Designing a minibinder against a HAD family hydrolase

A leucine on a beta strand near the start of the target chain sits at the center of this site, offering a binder both a greasy side chain to cover and a backbone to pair with. The target is a HAD family hydrolase from Pseudomonadota, possibly just one domain of it, and the binder has 90 residues.

Target sequence: MRLALFDLDNTLLAGDSDHSWGEWLCQRGLVDAAEYQARNDAFYADYVAGKLDVRAYQAFTQAILGRTEMAQLETWHRQFMQEVIEPIVLAKGEALLAEHRAAGDRLVIITATNRFVTGPIAERLGVETLIATECEMRDGRYT

Starting binder: MERKLVGQQIFKGRIVIYYYSVLEKREAELGKKIAILEVVNYDAETGEELGSEEFEVEVFPEDEEDEEILFNEENLKKLYQAIQKIKKKQ

Predicted starting complex, target first:
């Protein structure tokens, strides 16, 4: 039995899901756009340059999760899926997933992006096993 | 092909070492490769090798994401646990 291990961003998606989430929040006015947009873009630039401060970035992304009710986050993410993610799902990636699924291979998505952003994406792609960065939760809520 | 140490951890009195080696690259639209993930367990007090397991994986990185970013220690631990769950369902 073979594992088929897929990177998510720029492999199954035509873009970066984590940066896109931050951009979407800004476009919807759900965060303080001036500061949030500047930090989100700076982290993305660092990522592209191969010098991302992973700890600083994780703290940045977790902050919005920690101050927002889970039901609201889920509602926002459903809209994000429709507006941003669905248009950038790569047909070649879906075909490859389907080919390996039909062959009986075990599909795994592995990503450096957190589970909140990527969990619904993995579900949309029909991939049961997702290895993503975890954000700390307490009492059913991000901290 | 030479194997690369990509991670290690201490877990329940064991030192767990992860090796990764690329067996072949296939020219496909997504640039896939076939690799071996090897997990070796040592007794943390004596250093004795307790056993090893190997997993053949087909890996689909397009580019731009460094293997180091994807195969970090936390992700390798989760991958090992996920593989064990998959084996139990067989």
């Amino acid at each position: 039995m073979r594992l088929a291990l897929f990177d998510l961003d720029n492999t199954l998606l035509a873009g970066d899901s984590d940066h896109s989430w931050g951009e979407w929040l800004c476009q919807r006015g759900l965060v303080d756009a001036a500061e949030y947009q500047a930090r989100n873009d700076a982290f993305y630039a660092d990522y592209v340059a191969g010098k991302l401060d992973v700890r600083a970035y994780q703290a940045f992304t977790q902050a919005i999760l920690g101050r927002t009710e889970m039901a609201q986050l889920e509602t926002w993410h459903r809209q994000f899926m429709q507006e941003v993610i669905e248009p950038i799902v790569l047909a070649k990636g879906e075909a490859l997933l389907a080919e390996h699924r039909a062959a009986g291979d075990r599909l795994v998505i592995i990503t450096a992006t957190n589970r909140f952003v990527t969990g619904p994406i993995a579900e949309r792609l029909g991939v049961e096993t997702l290895i993503a960065t975890e954000c700390e939760m307490r009492d059913g809520r991000y901290t | 092909m030479e194997r690369k140490l990509v991670g290690q951890q201490i877990f329940k009195g064991r030192i767990v070492i992860y090796y990764y080696s690329v067996l072949e690259k296939r020219e496909a639209e997504l640039g896939k490769k076939i690799a071996i993930l090897e997990v070796v367990n040592y007794d943390a007090e004596t250093g004795e090798e307790l056993g090893s397991e190997e997993f053949e994986v087909e890996v689909f990185p397009e580019d731009e994401e460094d293997e180091e970013i994807l195969f970090n220690e936390e992700n390798l631990k989760k991958l090992y646990q996920a593989i064990q769950k998959i084996k139990k369902k067989q």

All structures and effects on binding here are computed by a prediction model, not measured.

That leucine is Leu5. The binder's fourth strand runs beside it, with Glu58 and Phe60 making backbone hydrogen bonds to target Leu3, Leu5 and Asp7. Binder Leu30 touches target Leu96, while the binder's two helices cover target Ile110 and Ile131. Each design adds three mutations to the running best, initially the starting binder.

The first design combines E56L, E58I and K78I, and predicted binding is far weaker. The binder's two glutamates had salt bridges to target Arg2, and its Lys78 had one to target Glu134. Hydrocarbon side chains cannot replace these, which may matter, though the model cannot place this variant reliably.

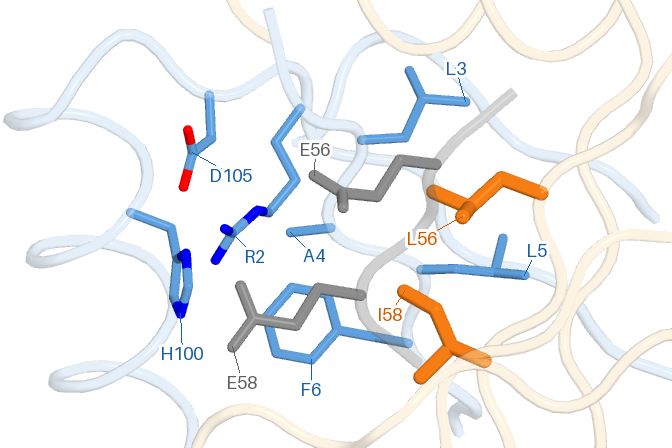
E58I and E56L overlaid on the earlier pose near target Arg2 and Asp105, with old side chains gray, new ones orange and target residues blue. Throughout, dashed lines are the polar contacts of just the one model drawn; the discussion ignores those that don't recur across predictions.

With V6T, F60D and L70P, the ranking hardly moves. The binder sits differently: Asp60 and Pro70 lose their predecessors' contacts, while Thr6 pairs with the backbone of target Leu5. The new arrangement may make up for the losses.

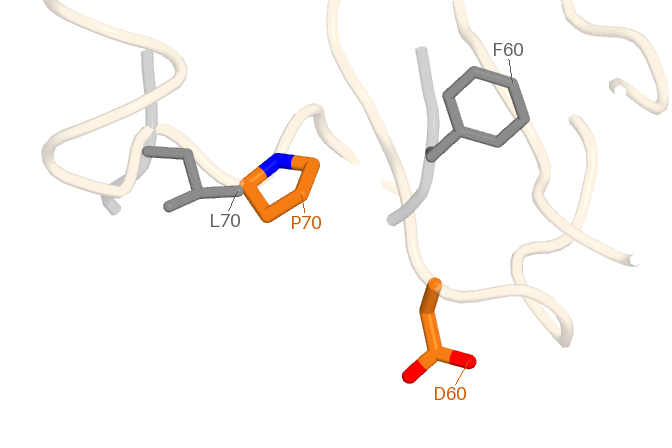
F60D and L70P, with the old binder laid onto the new pose and no target residue close enough to draw.

L30F, V59P and F60D give a predicted loss, with no dependable pose. Binder Val59 rested on target Leu5, and Phe60 on target Phe6, Leu96 and His100. Proline suits strands poorly and aspartate suits greasy surfaces poorly, so either could contribute.

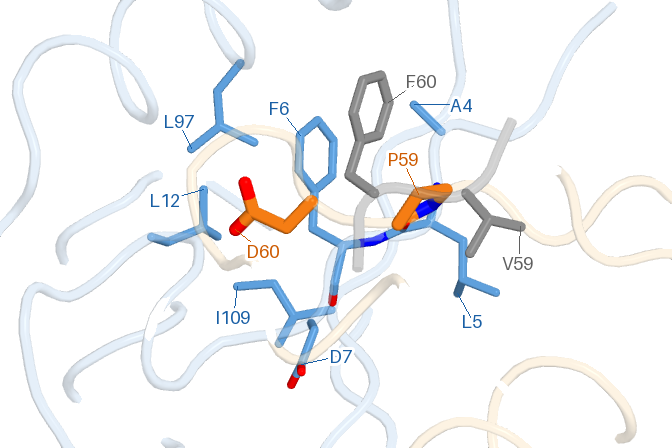
F60D and V59P overlaid on the earlier pose beside target Leu5, Phe6 and Asp7.

E56S, F60W and E74I make a poorer predicted binder whose position is uncertain. Serine gives up a salt bridge to target Arg2, and tryptophan may be too bulky for Phe60's place against target Phe6. Binder Glu74 only grazed the target.

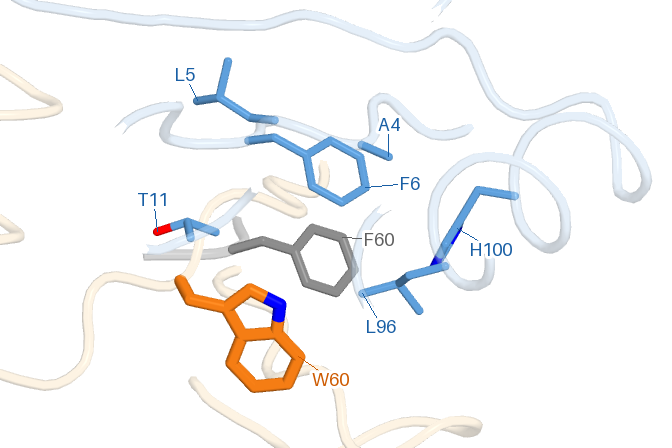
F60W overlaid on the earlier pose near target Phe6, Leu96 and His100.

The design with E56G, V59I and L79M ranks worse and has no reliable pose. Binder Val59 and Leu79 both touched target Leu5, so even conservative swaps might disturb the fit. Glycine also removes a salt bridge and tends to loosen strands.

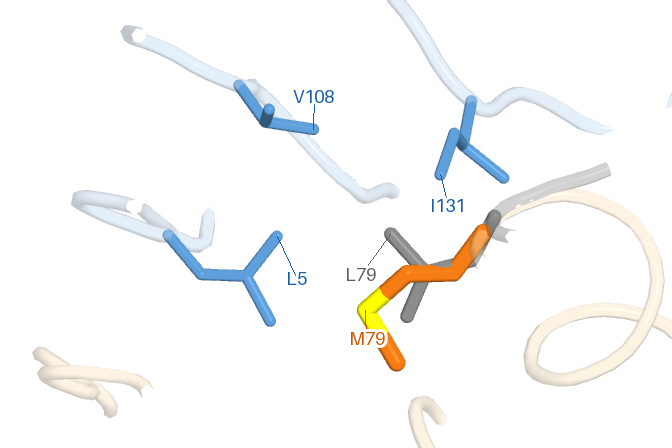
L79M with target Leu5, Val108 and Ile131.

Predicted binding weakens with I34V, E58R and L79H. No new contacts can be trusted, but arginine puts a positive charge where the binder paired with target Arg2, and histidine brings polarity to a contact with target Leu5 and Ile131. Binder Ile34 had no consistent partner.

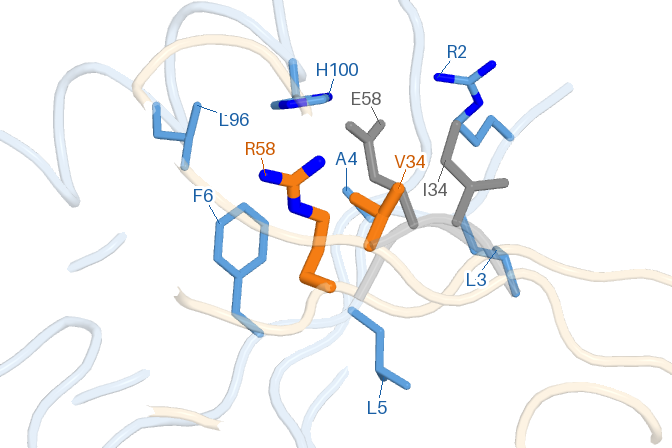
E58R and I34V overlaid on the earlier pose, with target Arg2 through Phe6.

L30W, L79P and I86V leave predicted binding about level. The binder shifts to another pose, in which Pro79 still touches target Leu5, but positions 30 and 86 lose target Leu96 and Arg106. The tie therefore says little about proline in the original arrangement.

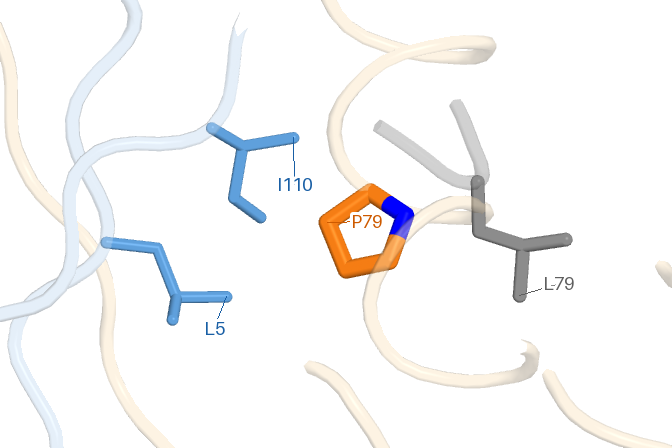
L79P near target Leu5 and Ile110, with the old binder laid onto the new pose.

E56G, P61N and L70I bring a large predicted loss and leave the placement unresolved. Binder Leu70 lay against target Asp7, Ile110 and Thr111, where isoleucine may fit differently. Glycine again drops a salt bridge, while Pro61 had only a marginal contact to lose.

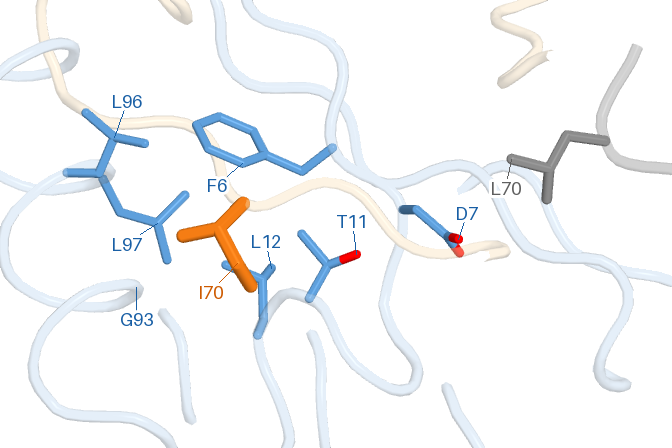
L70I overlaid on the earlier pose near target Phe6, Asp7 and Thr11.

V59R, K78L and I83W rank worse, without a trustworthy pose. Arginine places a charge where the binder covered target Leu5, leucine cannot pair with target Glu134, and tryptophan adds bulk at the contact with target Leu3. Any of these could be responsible.

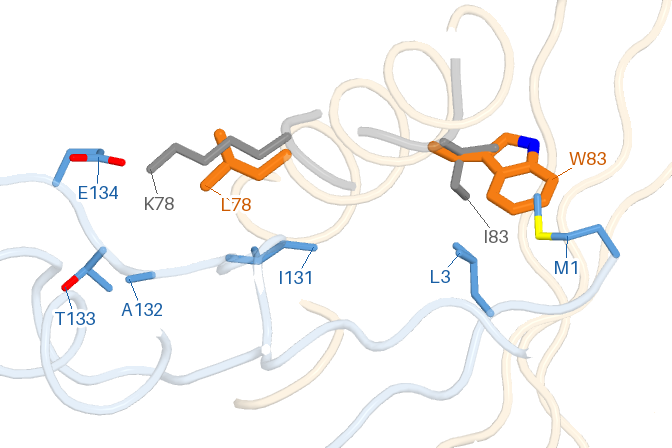
K78L and I83W with target Leu3, Ile131 and Glu134.

E56Y, E58H and E74H make little predicted difference. The binder's strand appears to slide by two residues: Tyr56 now pairs with target Leu5, and His58 takes over Phe60's contacts with target Phe6, Leu96 and His100. His74 bonds to the backbone of target Ala132 in place of Lys78. These exchanges may offset the lost salt bridges.

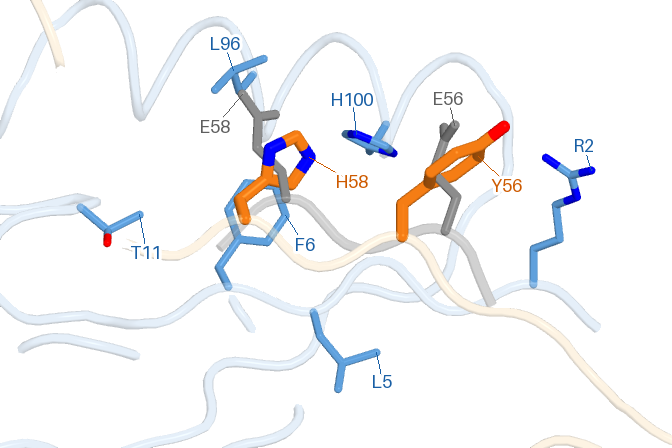
E58H and E56Y near target Leu5, Phe6 and His100, with the old binder laid onto the new pose.

For L30W, I34Y and N75I, the prediction is essentially unchanged. Trp30 reaches beyond target Leu96 to Thr11, Lys92 and Gly93, while Tyr34 finds no partner. Ile75 keeps target Ile110 but loses Ile131 and the asparagine's hydrogen bond to Thr111, and binder Leu70 loses contacts too. Gains and losses plausibly cancel.

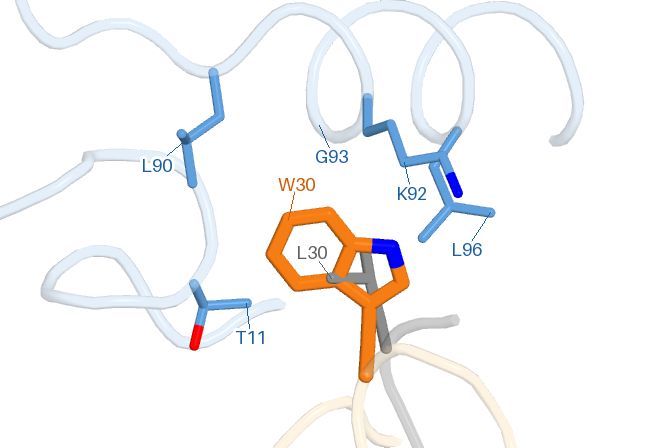
L30W with target Thr11, Leu90, Lys92, Gly93 and Leu96.

I34E, E74P and I86A produce a predicted loss and an uncertain pose. Proline may disturb the binder's second helix, and alanine offers less surface to target Arg106 than isoleucine did. The modest original contacts do not settle the cause.

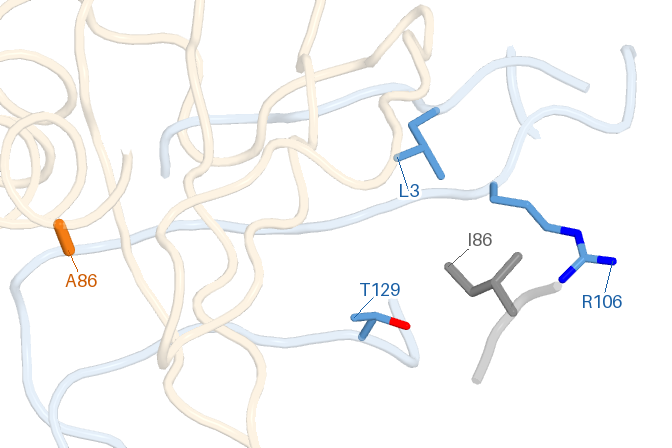
I86A overlaid on the earlier pose near target Leu3, Arg106 and Thr129.

E56S, E65L and Q90N rank alongside the running best. Ser56 trades its salt bridge for backbone pairing with target Leu5, and Asn90 bonds to target Arg106. Leu65 removes a negative charge near target Asp7 but loses a hydrogen bond to target Tyr47. The binder can evidently do without Glu56 in some arrangements.

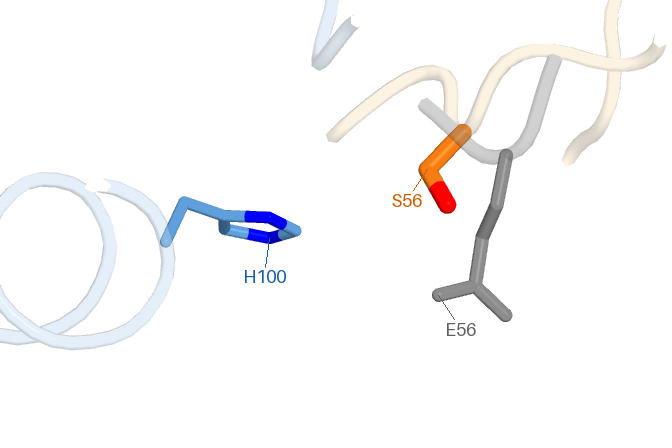
E56S near target His100, with the old binder laid onto the new pose.

L70P, Q84S and Q90R weaken predicted binding, and the model finds no convincing placement. Binder positions 84 and 90 had little contact, so proline in the helix facing target Ile110 is a suspect. However, L70P appeared earlier in a tie, with a different pose.

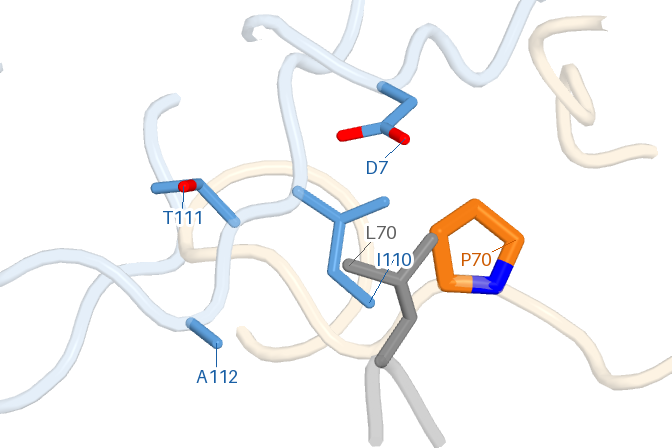
L70P overlaid on the earlier pose near target Asp7, Ile110 and Thr111.

F55Y, P61A and D66K give a large predicted gain and become the running best. The new side chains only brush the target: Tyr55 at Leu3, Ala61 at Asp7 and Thr11, and Lys66 at Asp7 and Tyr47. Elsewhere, binder Glu56 gains backbone pairing with target Leu3, Leu79 reaches target Val108, and Ile83 reaches target Met1, although Lys78 loses its salt bridge. A positive charge near Asp7 may help, as may better seating overall, but no single mutation can take the credit.

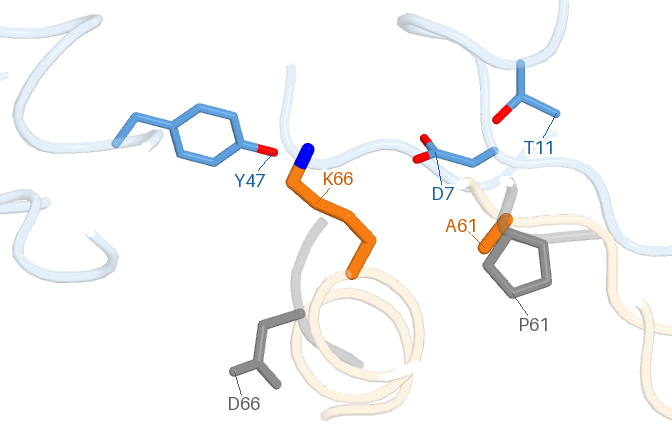
D66K and P61A with target Asp7, Thr11 and Tyr47.

Added to this new running best, E56Y, V57W and L70N rank far worse, with no reliable pose. Tryptophan may crowd target Leu3 and Leu5, which binder Val57 touched, and disturb Glu56's neighboring backbone bond. Asparagine is also a polar substitute for the leucine against target Ile110.

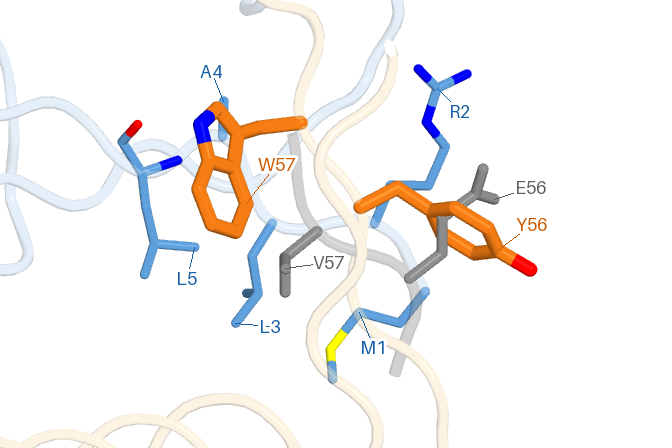
V57W and E56Y beside target Met1 through Leu5.

L30F, L70F and K78F make a much poorer predicted binder that the model cannot position with confidence. The rings replace contacts with target Leu96, Ile110 and Ile131, and Phe78 cannot make lysine's hydrogen bond to the backbone of target Ala132. Crowding is possible but unproven.

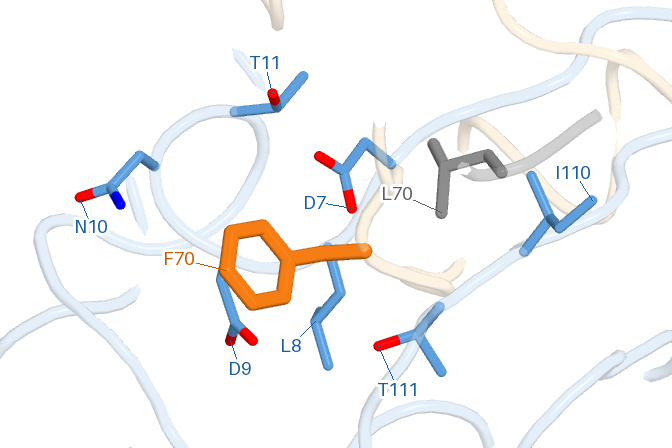
L70F overlaid on the earlier pose near target Asp7, Ile110 and Thr111.

With L30F, E58T and F60Y, predicted binding is stronger, and all three join the running best. Phe30 extends from target Leu96 to Thr11, Leu90, Lys92 and Gly93. Thr58, a good strand former, keeps the backbone pairing and touches target His100, giving up the Arg2 salt bridge but also a likely repulsion from target Asp105. Tyr60 retains phenylalanine's contacts and adds a hydrogen bond to His100. Since L30F also appeared in two losing designs, its companions seem to matter.

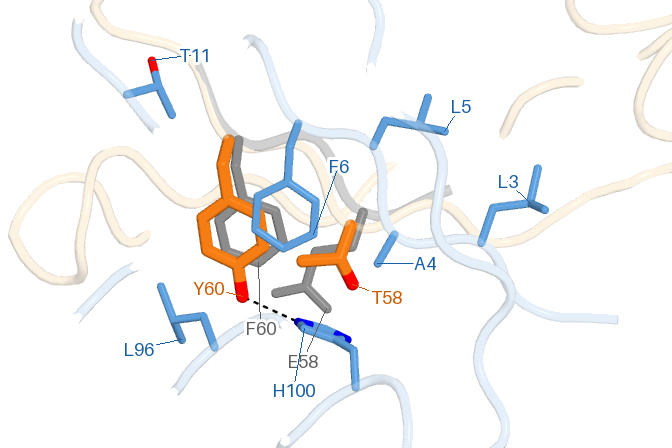
F60Y and E58T with target Leu3 through Phe6, Leu96 and His100.

F30M, V59I and L79A cause a large predicted loss. Met30 keeps only target Thr11 and Leu96, and Ala79 loses target Leu5 while scarcely reaching Val108 and Ile131. Ile59 still touches Leu5. Despite a few new contacts elsewhere, binder Leu70 lets go of target Ile110 and Lys78 of target Ala132. Thinner hydrophobic packing is a likely explanation.

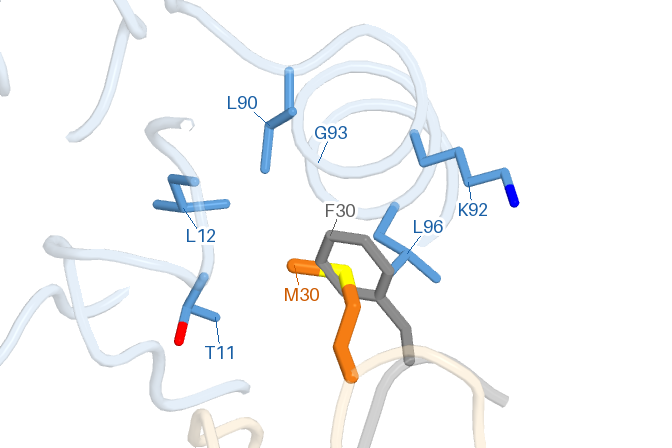
F30M with target Thr11, Leu90, Lys92, Gly93 and Leu96.

The best design overall carries L30F, F55Y, E58T, F60Y, P61A and D66K. It ranks far better than the start, and its predicted interface is confident.

Final binder: MERKLVGQQIFKGRIVIYYYSVLEKREAEFGKKIAILEVVNYDAETGEELGSEEYEVTVYAEDEEKEEILFNEENLKKLYQAIQKIKKKQ

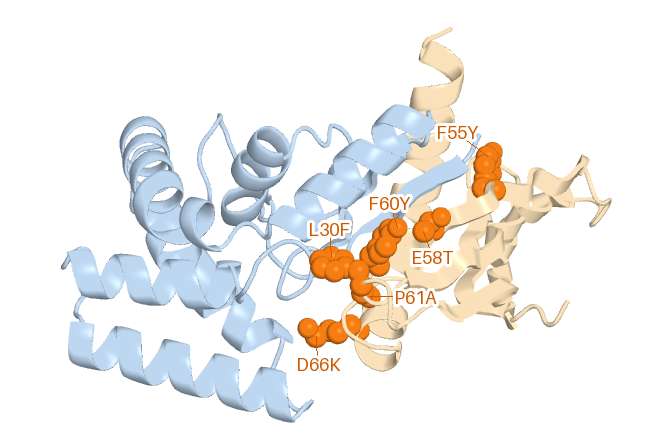
The final complex, with the target pale blue, the binder pale orange and side chains that differ from the start as orange spheres.

The predictions favor a binder strand that pairs with target Leu3, Leu5 and Asp7 through positions 56, 58 and 60. Valines at 57 and 59 cover Leu5, while threonine at 58 and tyrosine at 60 meet target His100. An aromatic ring at binder position 30 spreads across the patch around target Leu96.

On the helical side, the favored binder keeps leucines at 70 and 79 against target Ile110, Val108 and Ile131, with Asn75 and Lys78 alongside and isoleucines at 83 and 86 near target Met1. Lysine at 66 lies against target Tyr47. The salt bridges to target Arg2 and Glu134 appear dispensable.

The predictions discourage prolines in the contacting strand and helices, charged or oversized side chains against target Leu5, and replacing binder Leu70 or Leu79. None of these improved a design, though each was tried only alongside other mutations.